Client: How does a nanobody grip a site that mixes greasy aromatic rings, charged lysines and the exposed backbone of a strand? My target is a WXG100 family type VII secretion protein from Bacillota.

Target: MSFYIKVDHSKFDATASEIESYITKFKKNMSSADKEVTSLRSSWDGNDYNQFQNQWQKVSGADSTSQQMIKSLENYAKFLRYSSSQYKEAQTKAVNKANSL

Starting nanobody: EVQLVESGGGTVQPGGSLRLSCEVSGTTISGLFMGWDRQAPGKQRELVATIFSDGITFYADSVKGRFAISRDKDKNTVYLEMNNLKPEDTAVYYCDVLAERGDELVRLGSWGQGTQVTVSS

Predicted structure:
């Protein structure tokens, strides 16, 4: 019998939660920064602001490196959650089988 | 209906190599998580390797550095290159396909027949 032995999947849920919390905080901070960048338009010379706004979009925009990182972290958290649920189901089935003997 | 067909298994000696294939039908593999599980006699099915929808790979500690997962979107096929095989790797290997449903991953289709890998002298 080997039904309890996939390594330490209890840490998968905790790690997923930490990643999810980080993503939430990052998104909130980016949203706040984006609002501040937008508000600078009213007081900043147009050409310099446009160049800054272009660079900001590379960081914050939909195809940006930051959004790619967020997506990768979301995928990893989803996978950890899936993996944890599979091991919990397997543990439950093994315990139930042992108890029914 | 999503169907998974595993192939490429066989019998090899310790230190040998094999390449497994999983042909997927009924869906495209673009945008999916794809993976390999294995089940040895008397043991529970365990995760071996996964390739994420964005191409990031994950491996069980027991196979890290020896196995490599990859995919070919044109052939709708997932591969597992297995090198430096050990007797502990003896198992039936199964392909797995996961789709995003909201905040979760769900498995598509039924388990295939698998492909037997036997490592013995």
């Amino acid at each position: 019998m080997s039904f309890y032995i996939k390594v330490d999947h209890s840490k998968f849920d905790a790690t997923a939660s930490e990643i999810e919390s980080y993503i939430t905080k990052f998104k909130k901070n980016m949203s706040s920064a984006d609002k501040e960048v937008t508000s600078l338009r009213s007081s900043w010379d147009g050409n310099d602001y446009n160049q800054f706004q272009n660079q900001w979009q590379k960081v914050s925009g939909a195809d940006s490196t930051s959004q790619q990182m967020i997506k990768s972290l979301e995928n990893y958290a989803k996978f950890l959650r899936y993996s944890s649920s599979q091991y919990k189901e397997a543990q439950t089935k093994a315990v139930n089988k042992a108890n029914s003997l | 209906e999503v169907q998974l067909v595993e192939s490429g298994g066989g019998t090899v000696q310790p230190g040998g190599s094999l390449r497994l294939s999983c042909e997927v039908s009924g869906t495209t593999i673009s945008g999916l998580f794809m993976g390999w599980d294995r089940q040895a006699p008397g043991k529970q099915r365990e995760l071996v390797a996964t390739i994420f929808s964005d191409g990031i790979t994950f491996y069980a500690d027991s196979v890290k550095g020896r196995f490599a997962i990859s995919r070919d979107k044109d052939k709708n096929t997932v591969y597992l290159e297995m090198n430096n095989l050990k007797p502990e790797d003896t198992a039936v290997y199964y392909c797995d396909v996961l789709a995003e449903r909201g905040d979760e991953l769900v498995r598509l289709g039924s388990w295939g027949q698998g492909t037997q890998v036997t490592v013995s002298s």

Consultant: Rings want nonpolar cover, while charges and backbone groups need partners to replace the water they lose. All structures and outcomes here are computed, with designs judged at the predicted interface, and none is measured. Numbering runs sequentially along each chain, without an antibody scheme, and every edit is to the binder.

Client: Round one changes phenylalanine 52 to tyrosine, isoleucine 56 to valine and aspartate 103 to tryptophan. What happens?

Consultant: Phe52 rests against target Asn75, Tyr76 and Phe79, while Ile56 grazes target Ser72 and Asp103 target Lys78. The predicted effect is strongly negative, with no reliable binding pose. The added hydroxyl or the bulky tryptophan may fit poorly.

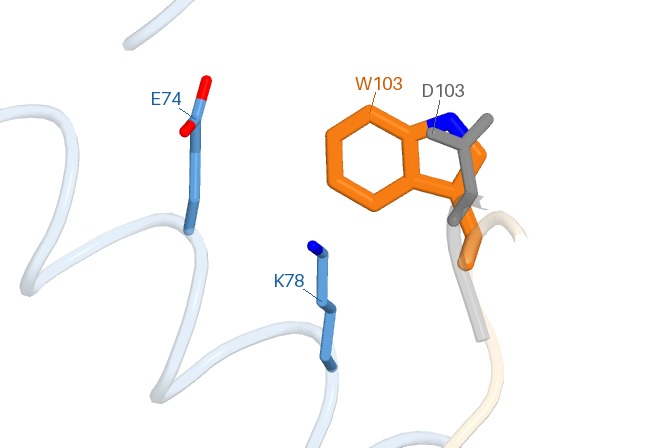
Aspartate 103 to tryptophan, overlaid on the earlier pose near target Glu74 and Lys78, with the old side chain gray, the new orange and the target blue. Throughout, dashed lines are the polar contacts of just the one model drawn; the discussion ignores those that don't recur across predictions.

Client: What about aspartate 54 to glutamate with leucine 98 to isoleucine?

Consultant: Asp54 hydrogen-bonds to target Ser72 and Asn75, and Leu98 touches target Tyr82. The modelled interaction gets stronger, making this the current lead. Glu54 keeps only the Asn75 bond, Ile98 stays on Tyr82, and binder Arg107 joins it. Better packing around that ring could explain the gain, though neither edit is isolated.

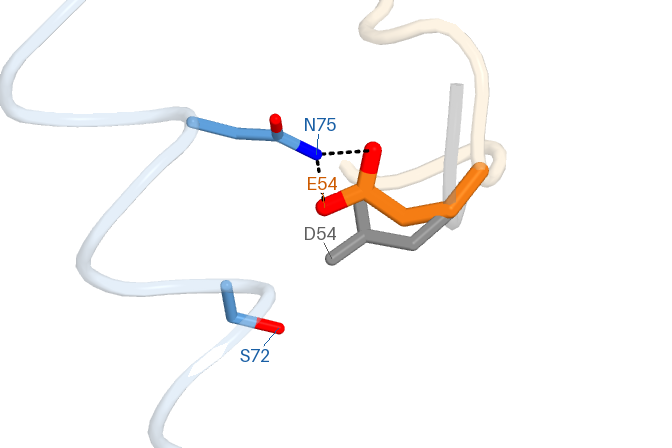
Aspartate 54 to glutamate, with target Ser72 and Asn75.

Client: Then threonine 50 to leucine, valine 106 to phenylalanine and arginine 107 to tryptophan?

Consultant: Thr50 meets target Phe79; Arg107 lies against target Tyr82, which Val106 only brushes. This variant is far inferior by the score and cannot be placed confidently. The extra bulk may crowd those rings.

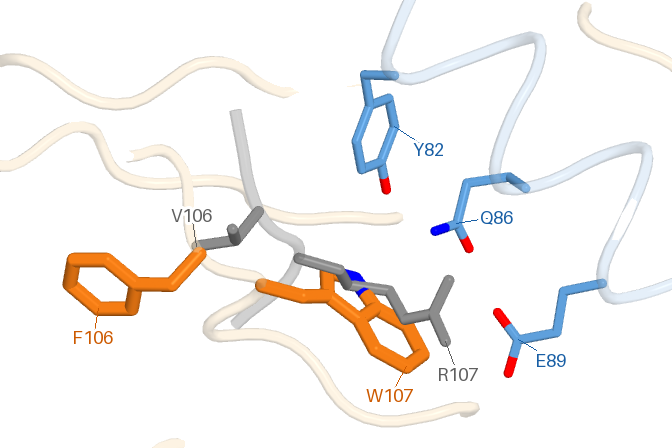
Arginine 107 to tryptophan and valine 106 to phenylalanine, overlaid on the earlier pose near target Tyr82, Gln86 and Glu89.

Client: And tyrosine 59 to arginine, glutamate 100 to tyrosine and leucine 105 to asparagine?

Consultant: Tyr59 touches target Ser2 and Tyr4 and pairs its backbone with Phe3 and Ile5. Glu100 forms a salt bridge to target Lys78, and Leu105 covers target Lys78, Phe79 and Tyr82. The modelled interaction gets much weaker, leaving the pose uncertain. Losing both a charge pair and nonpolar cover is a plausible cause.

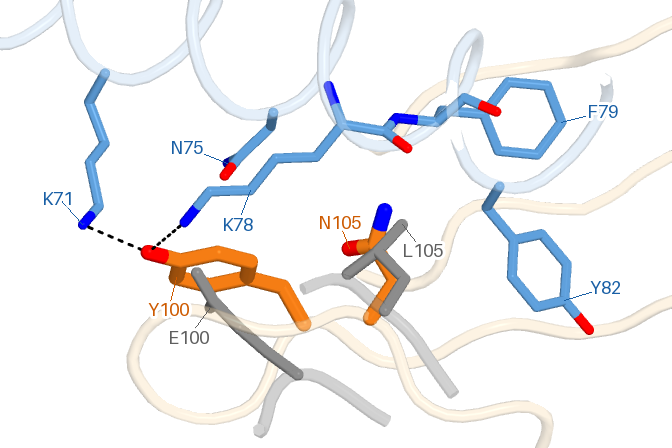
Glutamate 100 to tyrosine and leucine 105 to asparagine, with target Lys71, Asn75, Lys78, Phe79 and Tyr82.

Client: Round five has threonine 57 to phenylalanine, aspartate 96 to asparagine and leucine 105 to alanine.

Consultant: Thr57 bonds to the backbone of target Met1 and Phe3, Asp96 hydrogen-bonds to target Tyr82, and Leu105 lies across the target helix. The predicted effect is sharply negative, and no dependable pose emerges. Alanine may leave a gap, and asparagine is a weaker hydrogen-bond acceptor than aspartate.

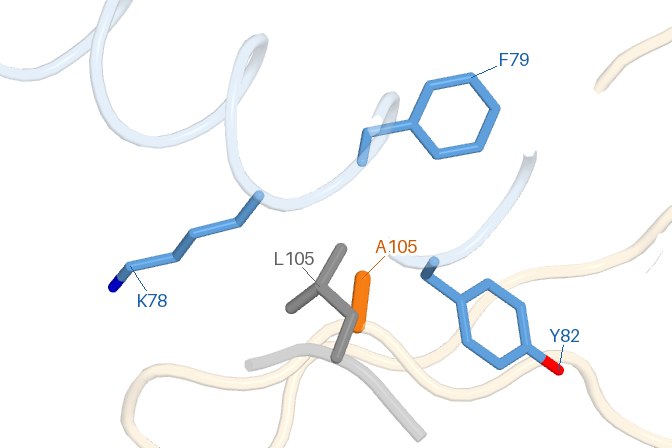
Leucine 105 to alanine, with target Lys78, Phe79 and Tyr82.

Client: How about phenylalanine 33 to lysine, phenylalanine 58 to leucine and tyrosine 59 to lysine?

Consultant: Phe33 contacts target Asn75; Phe58 contacts target Phe3, Ile5 and Tyr76; Tyr59 runs along the target strand. By the score the result is inferior, and its placement is unsure. Lysines may be poor substitutes for packed rings, but the edits cannot be separated here.

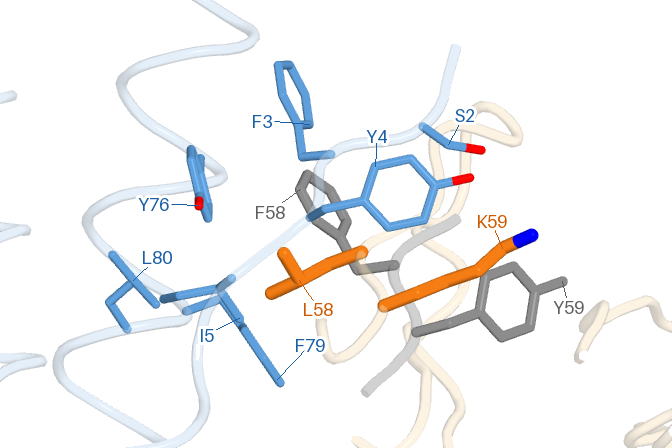
Phenylalanine 58 to leucine and tyrosine 59 to lysine, with target Ser2 through Ile5, Tyr76, Phe79 and Leu80.

Client: What does isoleucine 56 to threonine do alone?

Consultant: In the current lead, Ile56 leans on target Phe3. The score is essentially unchanged, so the edit is not kept. Thr56 touches target Met1, Phe3 and Ser72 and hydrogen-bonds to Ser72. The new bond may merely repay the cost of taking a hydroxyl out of water.

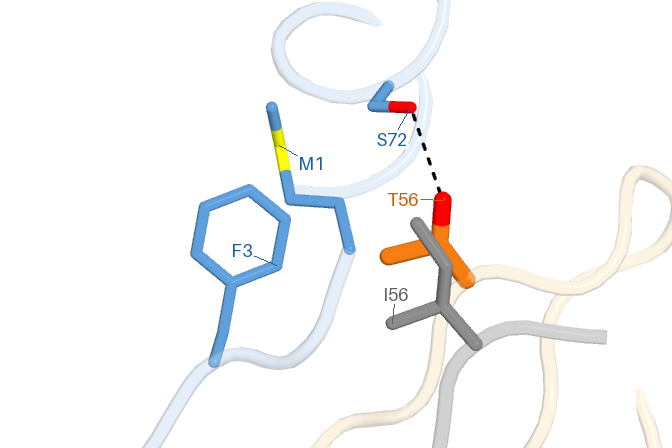
Isoleucine 56 to threonine, with target Met1, Phe3 and Ser72.

Client: Next, phenylalanine 52 to aspartate and isoleucine 98 to tyrosine?

Consultant: Phe52 covers target Asn75, Tyr76 and Phe79, and Ile98 meets target Tyr82. The modelled interaction weakens greatly, without a trustworthy pose. Aspartate would put a charge against aromatic rings, and tyrosine may be too large at 98.

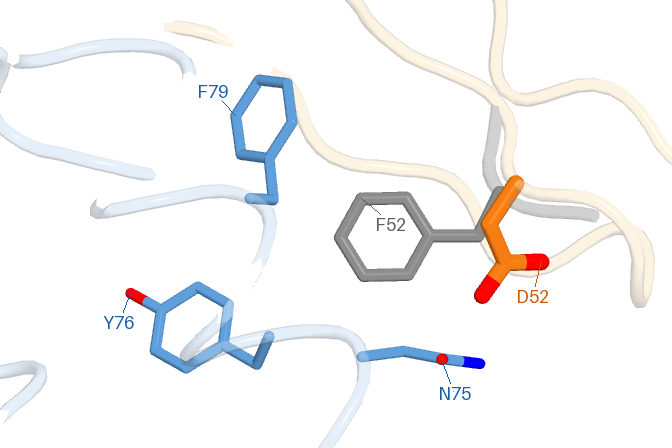
Phenylalanine 52 to aspartate, overlaid on the earlier pose near target Asn75, Tyr76 and Phe79.

Client: Threonine 50 to aspartate with aspartate 96 to arginine?

Consultant: Thr50 sits on target Phe79, and Asp96 bonds to target Tyr82. This pair is far inferior by the score, with no settled pose. It probably buries a charge beside Phe79 while removing an acceptor for the tyrosine hydroxyl.

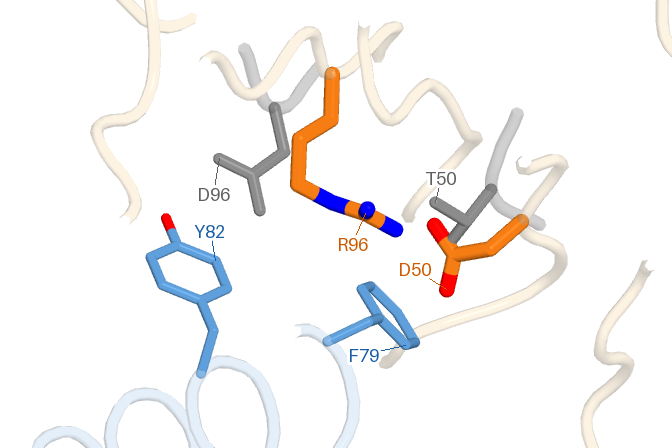
Threonine 50 to aspartate and aspartate 96 to arginine, with target Phe79 and Tyr82.

Client: Round ten is threonine 57 to tryptophan.

Consultant: Thr57 pairs backbone to backbone with target Met1 and Phe3, and also bonds to the Met1 backbone through its side chain. The predicted effect is heavily negative, and the pose becomes unreliable. A large ring may disturb the strand pairing, which would also fit round five.

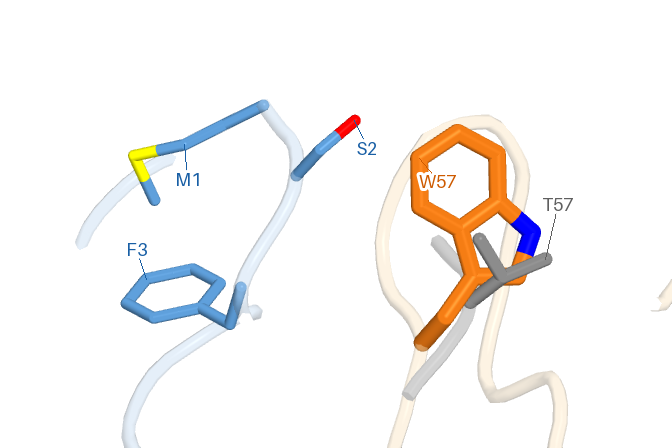
Threonine 57 to tryptophan, with target Met1, Ser2 and Phe3.

Client: What of isoleucine 56 to leucine, tyrosine 59 to lysine and leucine 105 to glutamate?

Consultant: Ile56 and Tyr59 line the target strand, and Leu105 spans target Lys78, Phe79 and Tyr82. The modelled interaction is much weaker, with no convincing placement. Glutamate might pair with Lys78, but it would likely cover the neighboring rings poorly.

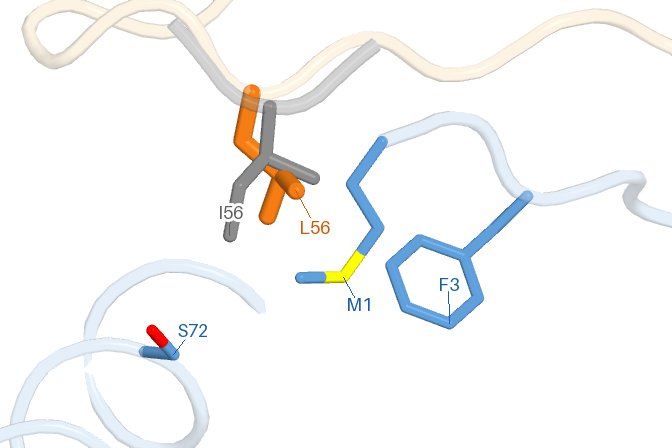
Isoleucine 56 to leucine, overlaid on the earlier pose near target Met1, Phe3 and Ser72.

Client: Phenylalanine 33 to histidine and aspartate 96 to leucine?

Consultant: Phe33 adjoins target Asn75, and Asp96 engages target Tyr82. The score puts this far below the current lead, and the pose is doubtful. Leucine cannot accept the tyrosine's hydrogen bond, and histidine offers less nonpolar surface; either could matter.

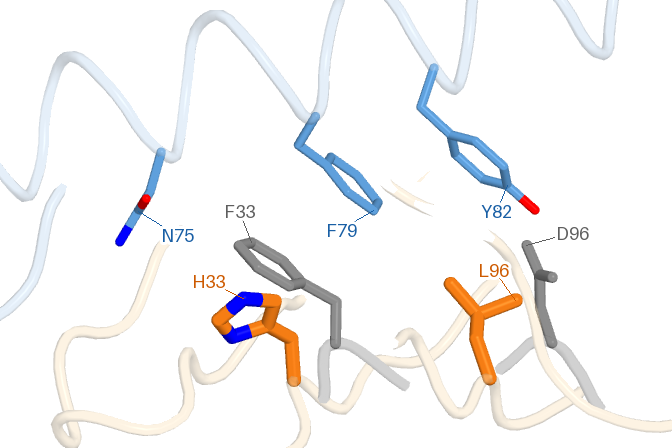
Aspartate 96 to leucine and phenylalanine 33 to histidine, with target Asn75, Phe79 and Tyr82.

Client: And phenylalanine 58 to lysine with leucine 105 to valine?

Consultant: Phe58 nestles among target Phe3, Ile5 and Tyr76, while Leu105 covers target Lys78, Phe79 and Tyr82. A large negative effect is predicted, with no secure pose. Lysine would bring charge into a greasy patch, and valine may lack leucine's reach.

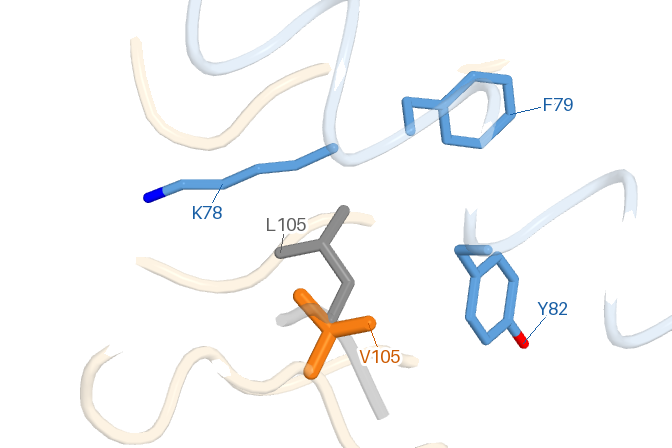
Leucine 105 to valine, overlaid on the earlier pose near target Lys78, Phe79 and Tyr82.

Client: Now phenylalanine 52 to asparagine, glutamate 100 to proline and leucine 105 to serine?

Consultant: Phe52 and Leu105 both touch target Phe79, and Glu100 pairs with target Lys78. The modelled interaction gets far weaker and has no clear pose. Likely causes are the exposed ring, the lost salt bridge and proline's constraint on CDR3.

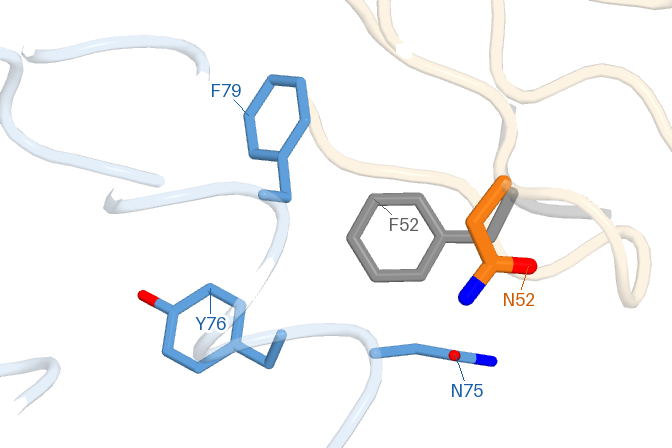
Phenylalanine 52 to asparagine, overlaid on the earlier pose near target Asn75, Tyr76 and Phe79.

Client: Round fifteen combines isoleucine 56 to threonine, threonine 57 to glutamate and valine 106 to methionine.

Consultant: Ile56 touches target Phe3, Thr57 bonds to target Met1 and Phe3, and Val106 skims target Tyr82. The predicted effect is positive, and all three edits enter the current lead. Thr56 bonds to target Ser72, Glu57 keeps the backbone pairing and touches target Ser2, and Met106 remains peripheral. Binder Phe58 and Ile98 gain target Phe79. Since Thr56 alone is neutral, the gain presumably needs at least one of the other edits.

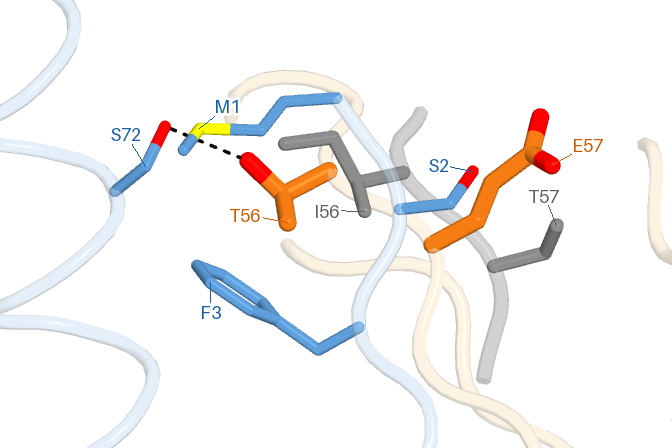
Threonine 57 to glutamate and isoleucine 56 to threonine, with target Met1, Ser2, Phe3 and Ser72.

Client: What about glutamate 57 to proline?

Consultant: Glu57 touches target Ser2 and pairs with the Met1 and Phe3 backbone. The score holds about level, so glutamate stays. Proline has no backbone NH and loses the Met1 bond, but keeps the Phe3 bond and Ser2 contact. A new bond from binder Glu54 to target Ser72 may compensate.

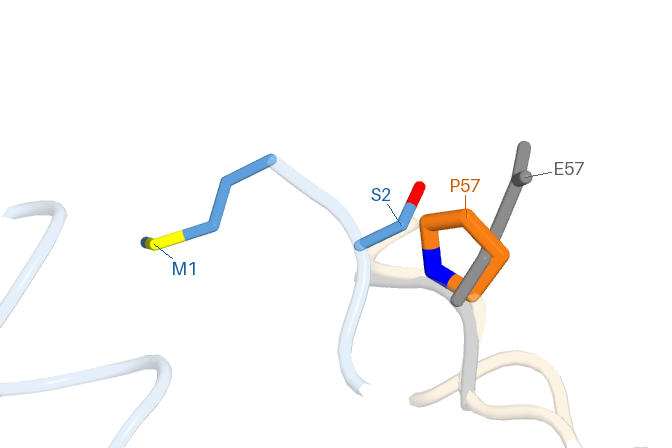
Glutamate 57 to proline, with target Met1 and Ser2.

Client: Phenylalanine 33 to tryptophan, threonine 56 to isoleucine and isoleucine 98 to arginine?

Consultant: Phe33 meets target Asn75, Thr56 bonds to target Ser72, and Ile98 touches target Phe79 and Tyr82. This design is far inferior by the score, with no credible pose. Earlier leads tolerate Ile56, so suspicion falls on the bulkier ring or on arginine's charge against the aromatics.

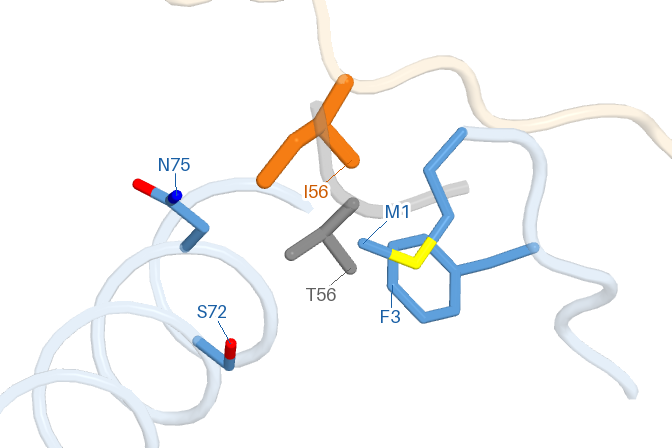
Threonine 56 to isoleucine, with target Met1, Phe3, Ser72 and Asn75.

Client: And phenylalanine 58 to leucine by itself?

Consultant: Phe58 now contacts target Ile5, Tyr76 and Phe79. The modelled interaction gets much stronger, giving a new current lead. Leu58 keeps those neighbors and adds target Phe3, while binder Gln44 reaches target Tyr87 and binder Leu47 reaches target Val7. The smaller side chain may let the surfaces seat more closely. That points to the lysines in round six, though the background differs.

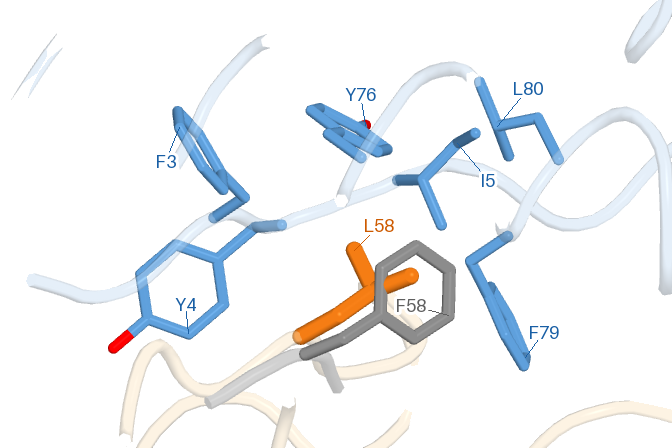
Phenylalanine 58 to leucine, with target Phe3, Tyr4, Ile5, Tyr76, Phe79 and Leu80.

Client: What does threonine 50 to leucine do alone?

Consultant: Thr50 lies against target Phe79. The predicted effect is negative, so threonine stays. Leu50 still touches that ring, but despite some gains elsewhere, binder Phe33 loses it and the contacts with target Tyr87 and Val7 disappear. The longer side chain probably shifts how the binder sits.

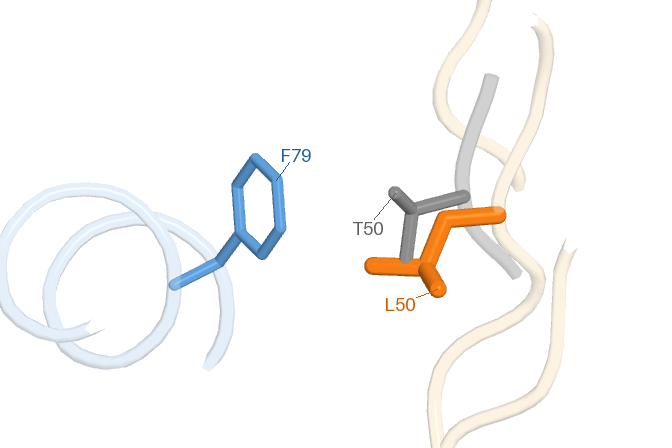
Threonine 50 to leucine, with target Phe79.

Client: Which design is best overall?

Consultant: The one from round eighteen, carrying Glu54, Thr56, Glu57, Leu58, Ile98 and Met106. It is far superior to the start by the score, with a moderately confident predicted interface.

Final nanobody: EVQLVESGGGTVQPGGSLRLSCEVSGTTISGLFMGWDRQAPGKQRELVATIFSEGTELYADSVKGRFAISRDKDKNTVYLEMNNLKPEDTAVYYCDVIAERGDELMRLGSWGQGTQVTVSS

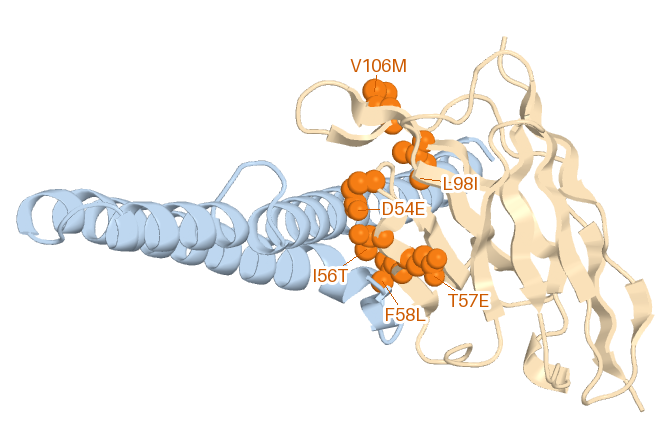
The whole final complex, with the target pale blue, the binder pale orange and side chains that differ from the start as orange spheres.

Client: So what does this target want from a binder?

Consultant: The predictions favor well-fitted, largely nonpolar cover around target Phe79 and Tyr82, from binder Phe33, Leu47, Phe52, Ile98 and Leu105, with a small threonine at 50. The clearest single preference is leucine over phenylalanine at binder 58, between the target's strand and helix. Binder residues 57, 59 and 61 pair with that strand's backbone, and Tyr59 also covers target Tyr4.

Polar partners complete the modelled site: binder Glu54 for target Asn75, Thr56 for Ser72, Asp96 for Tyr82 and Glu100 for Lys78. The predictions argue against large rings at 57 and extra bulk at 50. Less certainly, because those edits come in groups, they also disfavor charges at 33, 50, 52, 58 or 98, a smaller or polar residue at 105, and giving up the acids at 96 and 100.